# An antibody against a helix and its flanking loops on a bacterial protein

An asparagine at the start of a helix sits in the middle of this site, where the antibody's heavy-chain loops converge. Farther along the helix, nonpolar side chains lie beside a glutamate and an arginine. The target is a bacterial cytoplasmic protein, and the binder is an antibody Fv.

Target sequence: MKKIVFLLEEPSMKVLLDNLLPRLLSSLEIDTSEVSFKTIPHEGKQDLEKSIPRKLRAWREPGVRFIIVRDQDGADCIRLKKRLYQLCVDAGRDDSVVRIACNELESWFLGDLGAVAAAYNKPEIARLKNKAKFREPDNLSNAAQELKRLIPRYQKLKGARLIAPYIDYRRNHSNSFLILVEGIVRAIGSWR

Starting antibody: VH: EVQLQQSGAELVRPGALVKLSCKASGFSITSYLMHWVKQRPEQGLEWIGRIYAGDGDTIYDPKFQGKASITADTSSNTAYLQLSSLTSEDTAVYYCARMPPPADGYAFEYWGQGTSVTVSS VL: DIQMTQSPASLSVSVGETVTITCRASENIDKYLAWYQQKQGKSPQLLVYAADTLKDGVPSRFSGSGSGTQYSLKINSLQSEDFGNYYCQHYSNFFIWTFGGGTKLEIK

The two are predicted to dock like this:
């Protein structure tokens, strides 16, 4: 059995992935007995970055691959990805995958306004998907604020719980979300 | 208003290296997948690979592993294709193309005008 | 690796006829397929995406269909500007893009 361990910057990423991953396996027609997932949330970027070398060096199960997920949070995304990957290499795990939410998790939610509309029972929100800024959600410098403007009661963890069941990666405007999904599929496929 | 402007024709010797450019206007490449396609004279289209310019992630068709290297410079809004150890098999027109956001499909909606590369001894 | 077989390789037909070009994939590609037209000396142009969705501005005489491993592009009432080369293209789990071998459509 293949095992993929996700090291996640925050709990809302865990909420999203725990919902998404079973649906992804189903859509790929992969038997749940062939691959297992473990999602480990952290309390921000510093906690995550300390955890990477500890978890990667200490993990003794054979057949494990790591995927690191972090918000860009205003950083240079290319330099950030390289630095995090170097932490994985230095810990002896050069087959690790690093993915960045550009600029933050809420870009992925705004990339699927149909999911947001369904989650909050506000169908008028789905009609905004073709506005210029929501066609390029990865370019939003403050995606969380944009989402809160649409949904004033939005809270990060509760929002992830409500939105995640409706997220469909195939209709998302965020390429950083597509790249996350592709990285997961590639990690599964690299054992074959 | 979306445009992909490719660099000019190249005449190069076998064994040499060439770097082709694709400058985007009307959008930021950091949010898109940029693709490269090869077309030999009187032949079909071959996908070379793609880059997500936002984080530099690349994927190549296995036939181009070791031959092609795709990079991007976000400050100049330009994608690059580097071809190494050139042979006559590399004589072709090379296109860059942009995929729309995934929700709008995975096809190549915008294409550059192509760059002709001729490898001649 | 997903193989694409595009047929026919060439076709000589008259204006006004109906033409069907096919692509067969070696495994299910779940409608992740596009069709392109390339006229001599020009870049390819997208006609159809998602197997059956016509790009805006493409004449309605073009249509795409198919599912699973079998896909078709149909051109009804062929016009003189429709001659050229046609390519199908698919994606394998969103990380490999592959073109079919192409179909040359010539005026008889």
């Amino acid at each position: 059995m293949k095992k993929i361990v996700f090291l996640l910057e925050e709990p809302s990423m865990k909420v999203l992935l725990d919902n998404l991953l079973p649906r992804l396996l189903s859509s790929l027609e992969i038997d749940t007995s062939e691959v297992s997932f473990k999602t480990i949330p952290h309390e921000g970027k510093q906690d995550l970055e300390k955890s990477i070398p500890r978890k990667l060096r200490a993990w003794r199960e054979p057949g494990v691959r790591f995927i690191i997920v972090r918000d860009q949070d205003g950083a240079d995304c290319i330099r950030l990805k390289k630095r995090l990957y170097q932490l994985c290499v230095d810990a002896g795990r050069d087959d690790s995958v690093v993915r960045i939410a550009c600029n933050e998790l809420e870009s992925w939610f705004l990339g699927d306004l149909g999911a947001v509309a369904a989650a909050y029972n506000k169908p008028e929100i789905a009609r905004l998907k073709n506005k210029a800024k929501f066609r390029e959600p990865d370019n939003l410098s403050n995606a969380a604020q944009e989402l809160k403007r649409l949904i004033p009661r939005y809270q990060k963890l509760k929002g992830a719980r409500l939105i995640a069941p409706y997220i469909d990666y195939r209709r998302n405007h965020s390429n950083s979300f597509l790249i996350l999904v592709e990285g997961i599929v590639r990690a599964i496929g690299s054992w074959r | 208003e979306v445009q992909l402007q490719q660099s000019g024709a190249e005449l190069v010797r076998p064994g040499a290296l060439v770097k082709l450019s694709c400058k985007a206007s009307g959008f930021s490449i950091t949010s898109y997948l940029m693709h490269w396609v090869k077309q030999r004279p009187e032949q079909g289209l071959e996908w070379i690979g793609r880059i997500y310019a936002g984080d530099g992630d690349t994927i190549y068709d296995p036939k181009f592993q070791g031959k092609a290297s795709i990079t991007a410079d976000t400050s100049s809004n330009t994608a690059y294709l580097q071809l190494s150890s050139l042979t006559s098999e590399d004589t072709a027109v090379y296109y860059c193309a942009r995929m729309p956001p995934p929700a709008d499909g995975y096809a190549f909606e915008y294409w550059g005008q192509g760059t002709s590369v001729t490898v001649s001894s | 690796d997903i193989q694409m077989t595009q047929s026919p390789a060439s076709l000589s037909v008259s204006v006004g006829e109906t033409v069907t070009i096919t692509c067969r994939a070696s495994e299910n590609i779940d409608k992740y397929l596009a069709w392109y037209q390339q006229k001599q000396g020009k870049s390819p142009q997208l006609l159809v995406y998602a197997a059956d969705t016509l790009k805006d501005g493409v004449p309605s005489r073009f249509s795409g269909s198919g599912s699973g491993t079998q896909y078709s592009l149909k051109i009804n009432s062929l016009q003189s500007e429709d001659f050229g080369n046609y390519y199908c293209q698919h994606y394998s789990n969103f990380f490999i893009w592959t073109f079919g071998g192409g179909t040359k459509l010539e005026i008889k």

Residues are numbered sequentially along each chain, without a standard antibody scheme. All structures here are models, and every effect on binding is predicted from them rather than measured. Each candidate is made from the running best and compared with it.

## The light-chain contact and the CDR-H2 loop

The first candidate combines heavy-chain F27V with light-chain F94H. Heavy-chain F27 only grazes target E136, while light-chain F94 rests against target Y169 and L178. The pair is predicted to be severely damaging, and no reliable bound arrangement emerges. Histidine may suit that nonpolar contact poorly, or valine may leave CDR-H1 less well supported. The starting design remains the running best.

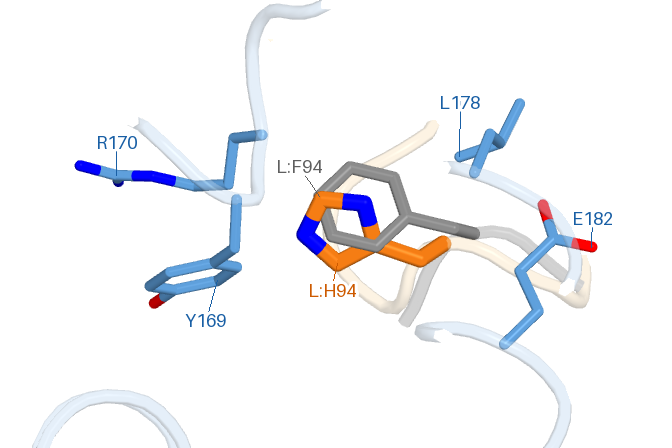
Light-chain F94H near target Y169, R170, L178 and E182, with the old side chain gray, the new one orange and target residues blue. Throughout, dashed lines are the polar contacts of just the one model drawn; the text goes by what most predictions agree on, which may be fewer bonds.

Heavy-chain G54M adds a side chain in CDR-H2, where glycine makes only faint contact with target C77 and I78. The modelled interface improves, and M54 is carried forward. Methionine packs against target C77, so its flexible, nonpolar chain probably fills space that glycine leaves empty. Elsewhere, heavy-chain L33 now meets target N175, and heavy-chain D104 hydrogen-bonds to target H173.

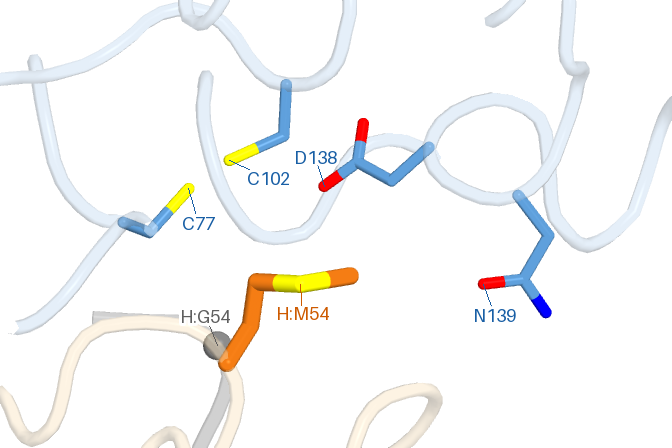
Heavy-chain G54M with target C77, C102, D138 and N139.

Next comes heavy-chain Y52F/I59F. Y52 lies against target N175, S176 and I179 and hydrogen-bonds to target D138, while I59 touches target E182. This candidate is predicted to bind more tightly and becomes the running best. F52 keeps the packing without the hydrogen bond, F59 lies against target R186, and heavy-chain M54 extends its contacts to target C102 and D138. An aromatic face can pack well on arginine, though this pair alone cannot show which mutation helps.

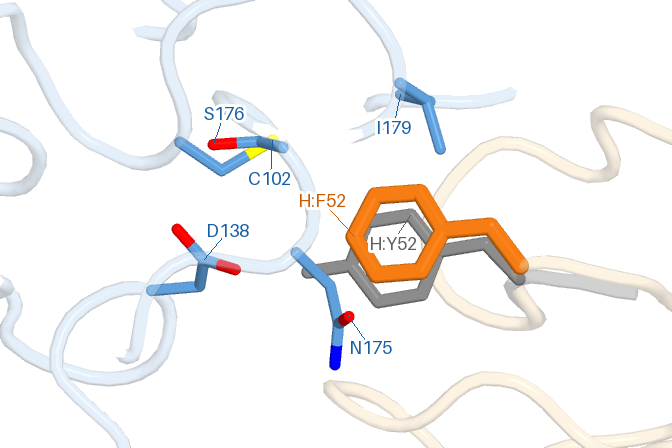
Heavy-chain Y52F with target C102, D138, N175, S176 and I179.

## The helix face and the loop beside it

Heavy-chain L33V/R50K shortens two residues facing the helix. L33 in CDR-H1 packs against target N175, and R50 in CDR-H2 forms a salt bridge with target E182 while sitting near the like-charged target R186. The result is a much poorer predicted binder. Yet V33 still touches N175 and K50 still pairs with E182, so the contacts do not explain the loss.

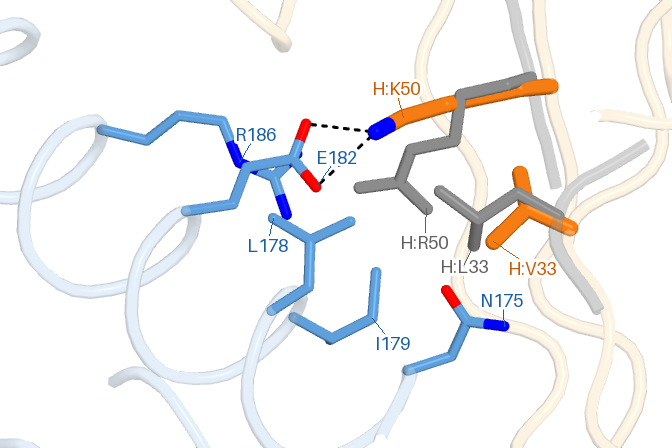
Heavy-chain L33V/R50K with target N175, L178, I179, E182 and R186.

Heavy-chain L33Y puts a larger residue in place of the leucine on target N175. The modelled interface deteriorates sharply. Tyrosine reaches target L178 and I179 as well as N175, and hydrogen-bonds to target E182. However, heavy-chain D55, P101 and P102 lose their packing on target C77, R135 and H173, respectively. The ring probably wins its own contacts by displacing neighbouring loops.

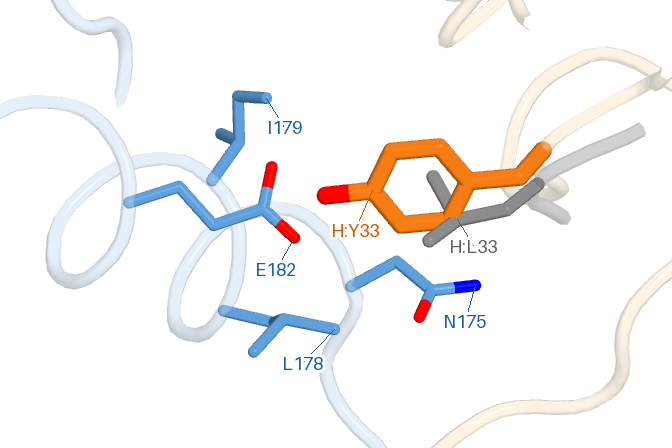
Heavy-chain L33Y with target N175, L178, I179 and E182.

Heavy-chain S31R/P101D introduces charges in CDR-H1 and CDR-H3. S31 hydrogen-bonds to target N139 and, through its backbone, to target N175. P101 rests on target R135 and H173. Together the mutations are predicted to be strongly deleterious, although R31 keeps those bonds and adds one to the backbone of target D138, and D101 forms a salt bridge with R135. Heavy-chain L33 loses N175, and M54 loses D138. Crowding at position 31 or the loss of proline's rigidity could outweigh the new bonds.

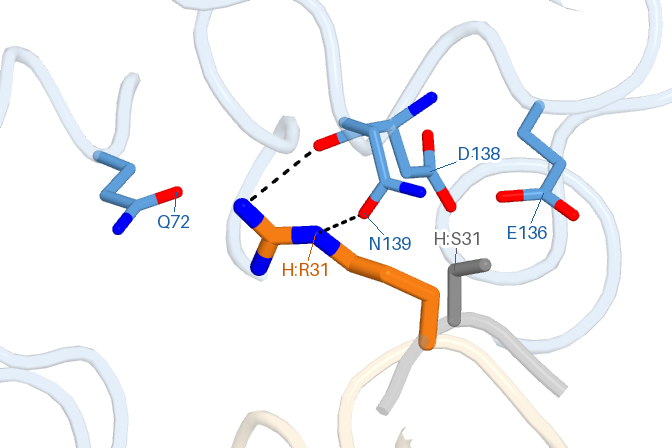
Heavy-chain S31R with target Q72, E136, D138 and N139.

In heavy-chain Y32N/R50N, asparagines replace the tyrosine that packs on and hydrogen-bonds to target E136 and the arginine paired with target E182. This candidate is predicted to bind more weakly. N32 barely reaches target E136 and N175, and N50 holds no stable contact with the target. Asparagine seems too short for these roles, but the cost cannot be divided between the two.

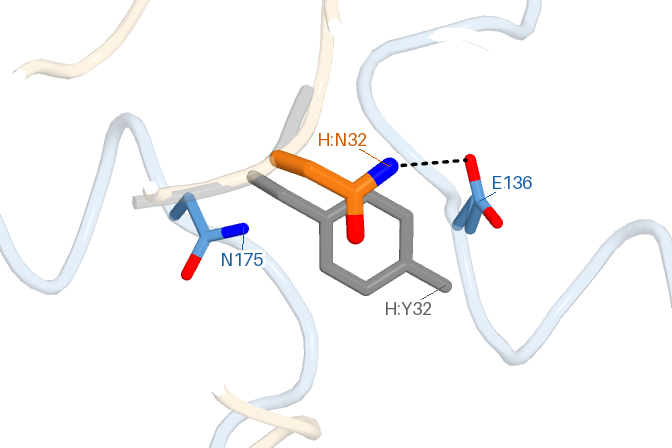
Heavy-chain Y32N with target E136 and N175.

## The aromatic residues of CDR-H2

Heavy-chain F52Y returns the hydroxyl to the ring lying on target N175, S176 and I179. The mutation is predicted to be neutral, and the running best keeps F52. The hydrogen bond to target D138 reappears with the packing unchanged, so it seems to add little, perhaps because water satisfies these groups equally well. This also points to I59F as the likelier source of the earlier gain.

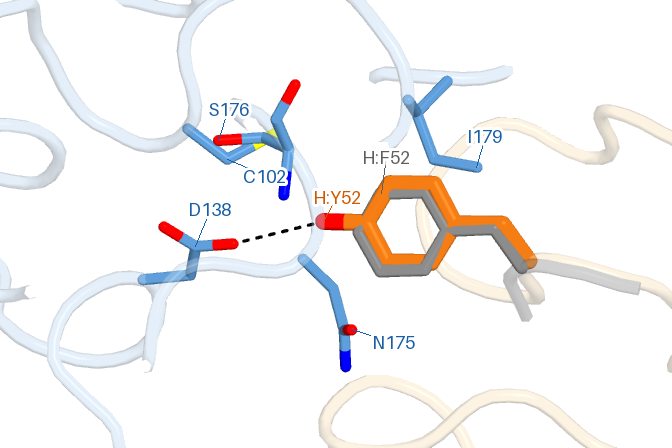
Heavy-chain F52Y with target C102, D138, N175, S176 and I179.

Heavy-chain F59L replaces the ring that rests on target R186. Leucine is predicted to be tolerated, with no clear gain, so F59 stays. L59 packs on the same arginine, while light-chain Y32 loses its contact with target R170. An aromatic ring therefore seems unnecessary, although the original isoleucine, which branches closer to the backbone, may fit less well.

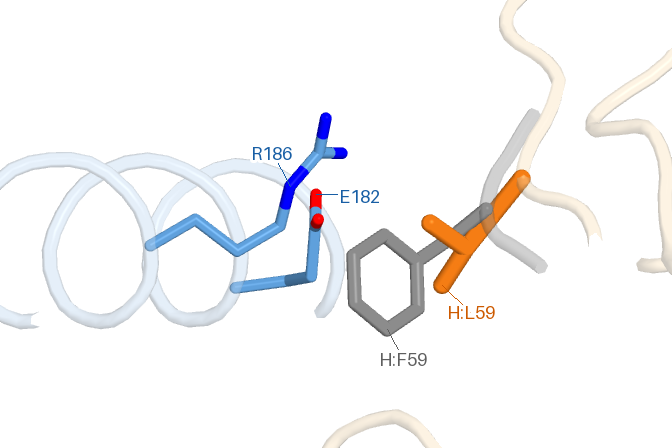
Heavy-chain F59L with target E182 and R186.

## CDR-H1 and the charged edge of the site

Heavy-chain S31H changes the serine bonded to target N139 and N175, this time alone. The candidate is a poorer predicted binder. Histidine packs on target C102, D138 and N139, bonds to the D138 backbone and keeps the backbone bond to N175, but loses the bond to N139. As in the candidate carrying R31, heavy-chain L33 loses N175 and M54 loses D138, suggesting that bulk here disturbs nearby packing.

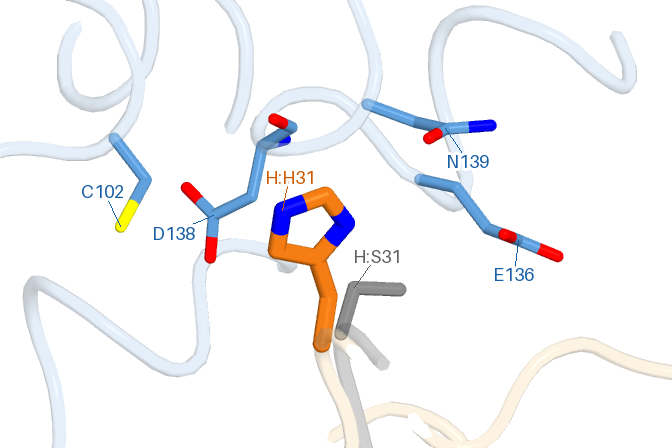
Heavy-chain S31H with target C102, E136, D138 and N139.

Heavy-chain T30I/L33G alters a threonine that brushes target N139 and the leucine on target N175. The pair is predicted to be highly damaging. Neither new residue keeps a stable target contact, and heavy-chain D55, P101 and P102 all lose some packing. Glycine plausibly leaves a gap and loosens the loop, though I30 may share the blame.

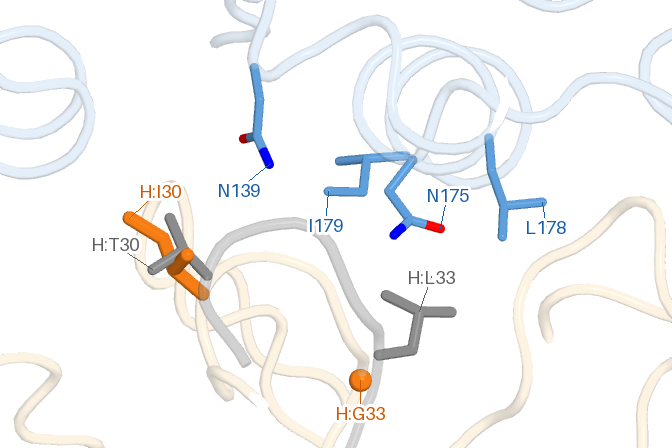
Heavy-chain T30I/L33G with target N139, N175, L178 and I179.

Heavy-chain F52Y/D57L pairs another change to the ring on target N175, S176 and I179 with replacement of an aspartate. D57 forms salt bridges with target K81, R99 and R186, touches target I179 and lies near the like-charged target E182. The antibody is predicted to bind far more weakly. L57 retains only the I179 contact, and Y52 packs as before without bonding to target D138. Since F52Y alone is neutral, the likely cause is the loss of a negative charge facing this basic cluster.

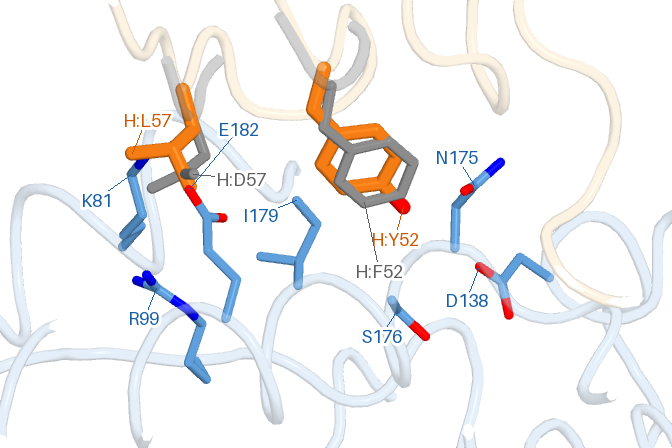
Heavy-chain F52Y/D57L with target K81, R99, D138, N175, S176, I179 and E182.

Heavy-chain T30R/L33Y enlarges both the threonine near target N139 and the leucine on target N175. The modelled interface deteriorates, though less than with L33Y alone. Y33 makes the same contacts as before, with the same losses in neighbouring loops. R30 hydrogen-bonds to target Q72, N139 and the D138 backbone, which may partly compensate. It is never tried on its own.

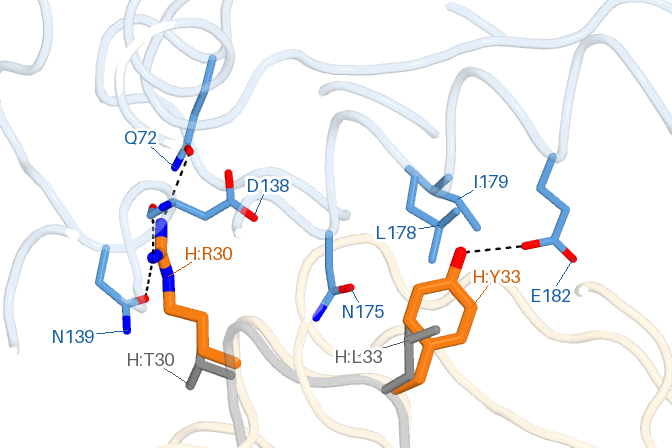
Heavy-chain T30R/L33Y with target Q72, D138, N139, N175, L178, I179 and E182.

Heavy-chain L33T/F59E puts polar residues where leucine meets target N175 and phenylalanine meets target R186. The combination is predicted to be deleterious. E59 keeps the packing on R186 and adds a salt bridge, while T33 scarcely reaches N175. The thinner contact at position 33 may be responsible, but glutamate could also be unwelcome near target E182.

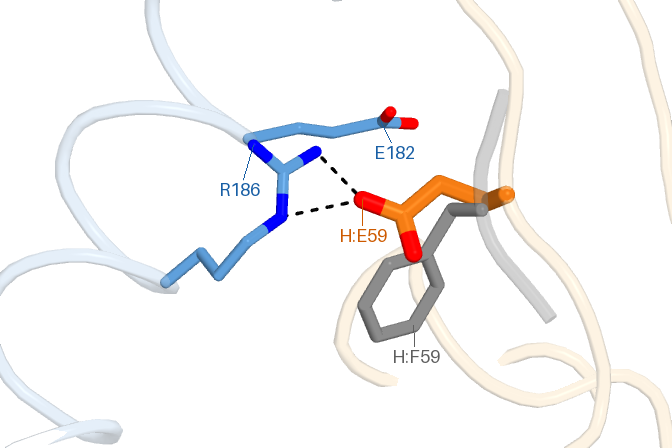
Heavy-chain F59E with target E182 and R186.

## Where CDR-H3 meets the light chain

Heavy-chain Y106F with light-chain F94Y removes a hydroxyl from one ring and adds one to another. Y106 hydrogen-bonds to the backbone of target Y169 and R170 and packs on target R170 and L178. F94 rests on target Y169 and L178. The pair is predicted to be advantageous and becomes the running best.

F106 keeps only the L178 contact, Y94 now hydrogen-bonds to target R192, and light-chain F95 gains packing on target Y169, L178 and V181. The rings seem to settle into a better shared fit over this nonpolar patch, but neither mutation can be credited alone.

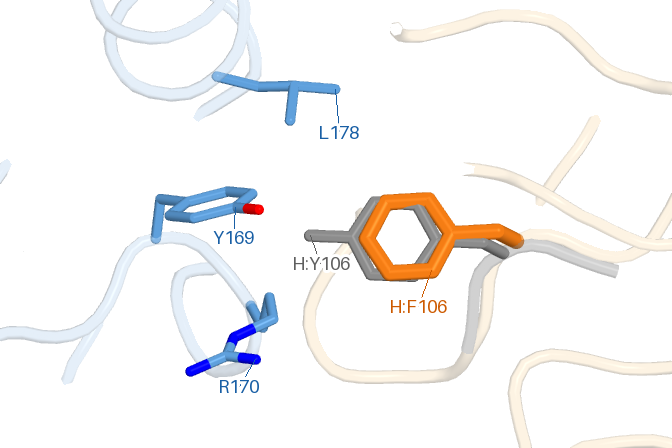
Heavy-chain Y106F with target Y169, R170 and L178.

## The whole interface

The best design overall carries heavy-chain Y52F/G54M/I59F/Y106F and light-chain F94Y. It is a far better predicted binder than the starting antibody, and its interface is modelled with confidence.

Final antibody: VH: EVQLQQSGAELVRPGALVKLSCKASGFSITSYLMHWVKQRPEQGLEWIGRIFAMDGDTFYDPKFQGKASITADTSSNTAYLQLSSLTSEDTAVYYCARMPPPADGFAFEYWGQGTSVTVSS VL: DIQMTQSPASLSVSVGETVTITCRASENIDKYLAWYQQKQGKSPQLLVYAADTLKDGVPSRFSGSGSGTQYSLKINSLQSEDFGNYYCQHYSNYFIWTFGGGTKLEIK

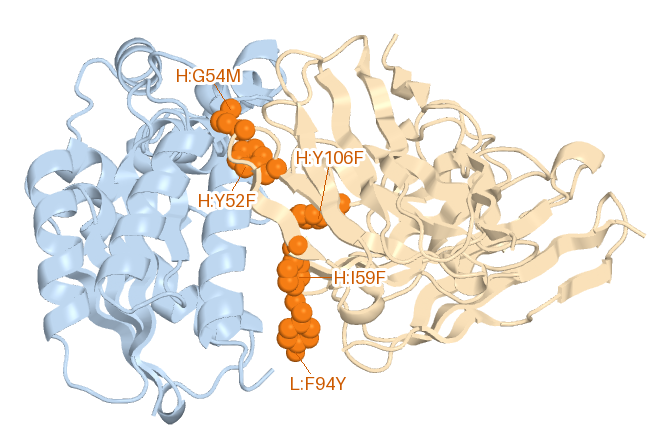
The final complex, with the target pale blue, the antibody pale orange and side chains that differ from the start shown as orange spheres.

Along the target helix, the predictions favor nonpolar packing: phenylalanine or tyrosine at heavy-chain 52 over target N175, S176 and I179, and phenylalanine or leucine at heavy-chain 59 against target R186. They favor methionine over glycine at heavy-chain 54, beside target C77. Heavy-chain F106 and light-chain Y94 are favored as a pair, with light-chain F95 covering the patch around target L178.

The predictions also favor keeping heavy-chain D57 opposite target K81 and R99. With less direct evidence, they support retaining heavy-chain R50 against target E182, Y32 against target E136 and P101 against target H173. Near target N175, they favor a small serine at heavy-chain 31 and leucine at 33. Every candidate that replaces this leucine fares worse, although only tyrosine is tested alone.

The changes to avoid, by these predictions, are extra bulk at heavy-chain 31 or 33, loss of the charge at 57, and new polar bonds that come at the expense of neighbouring packing.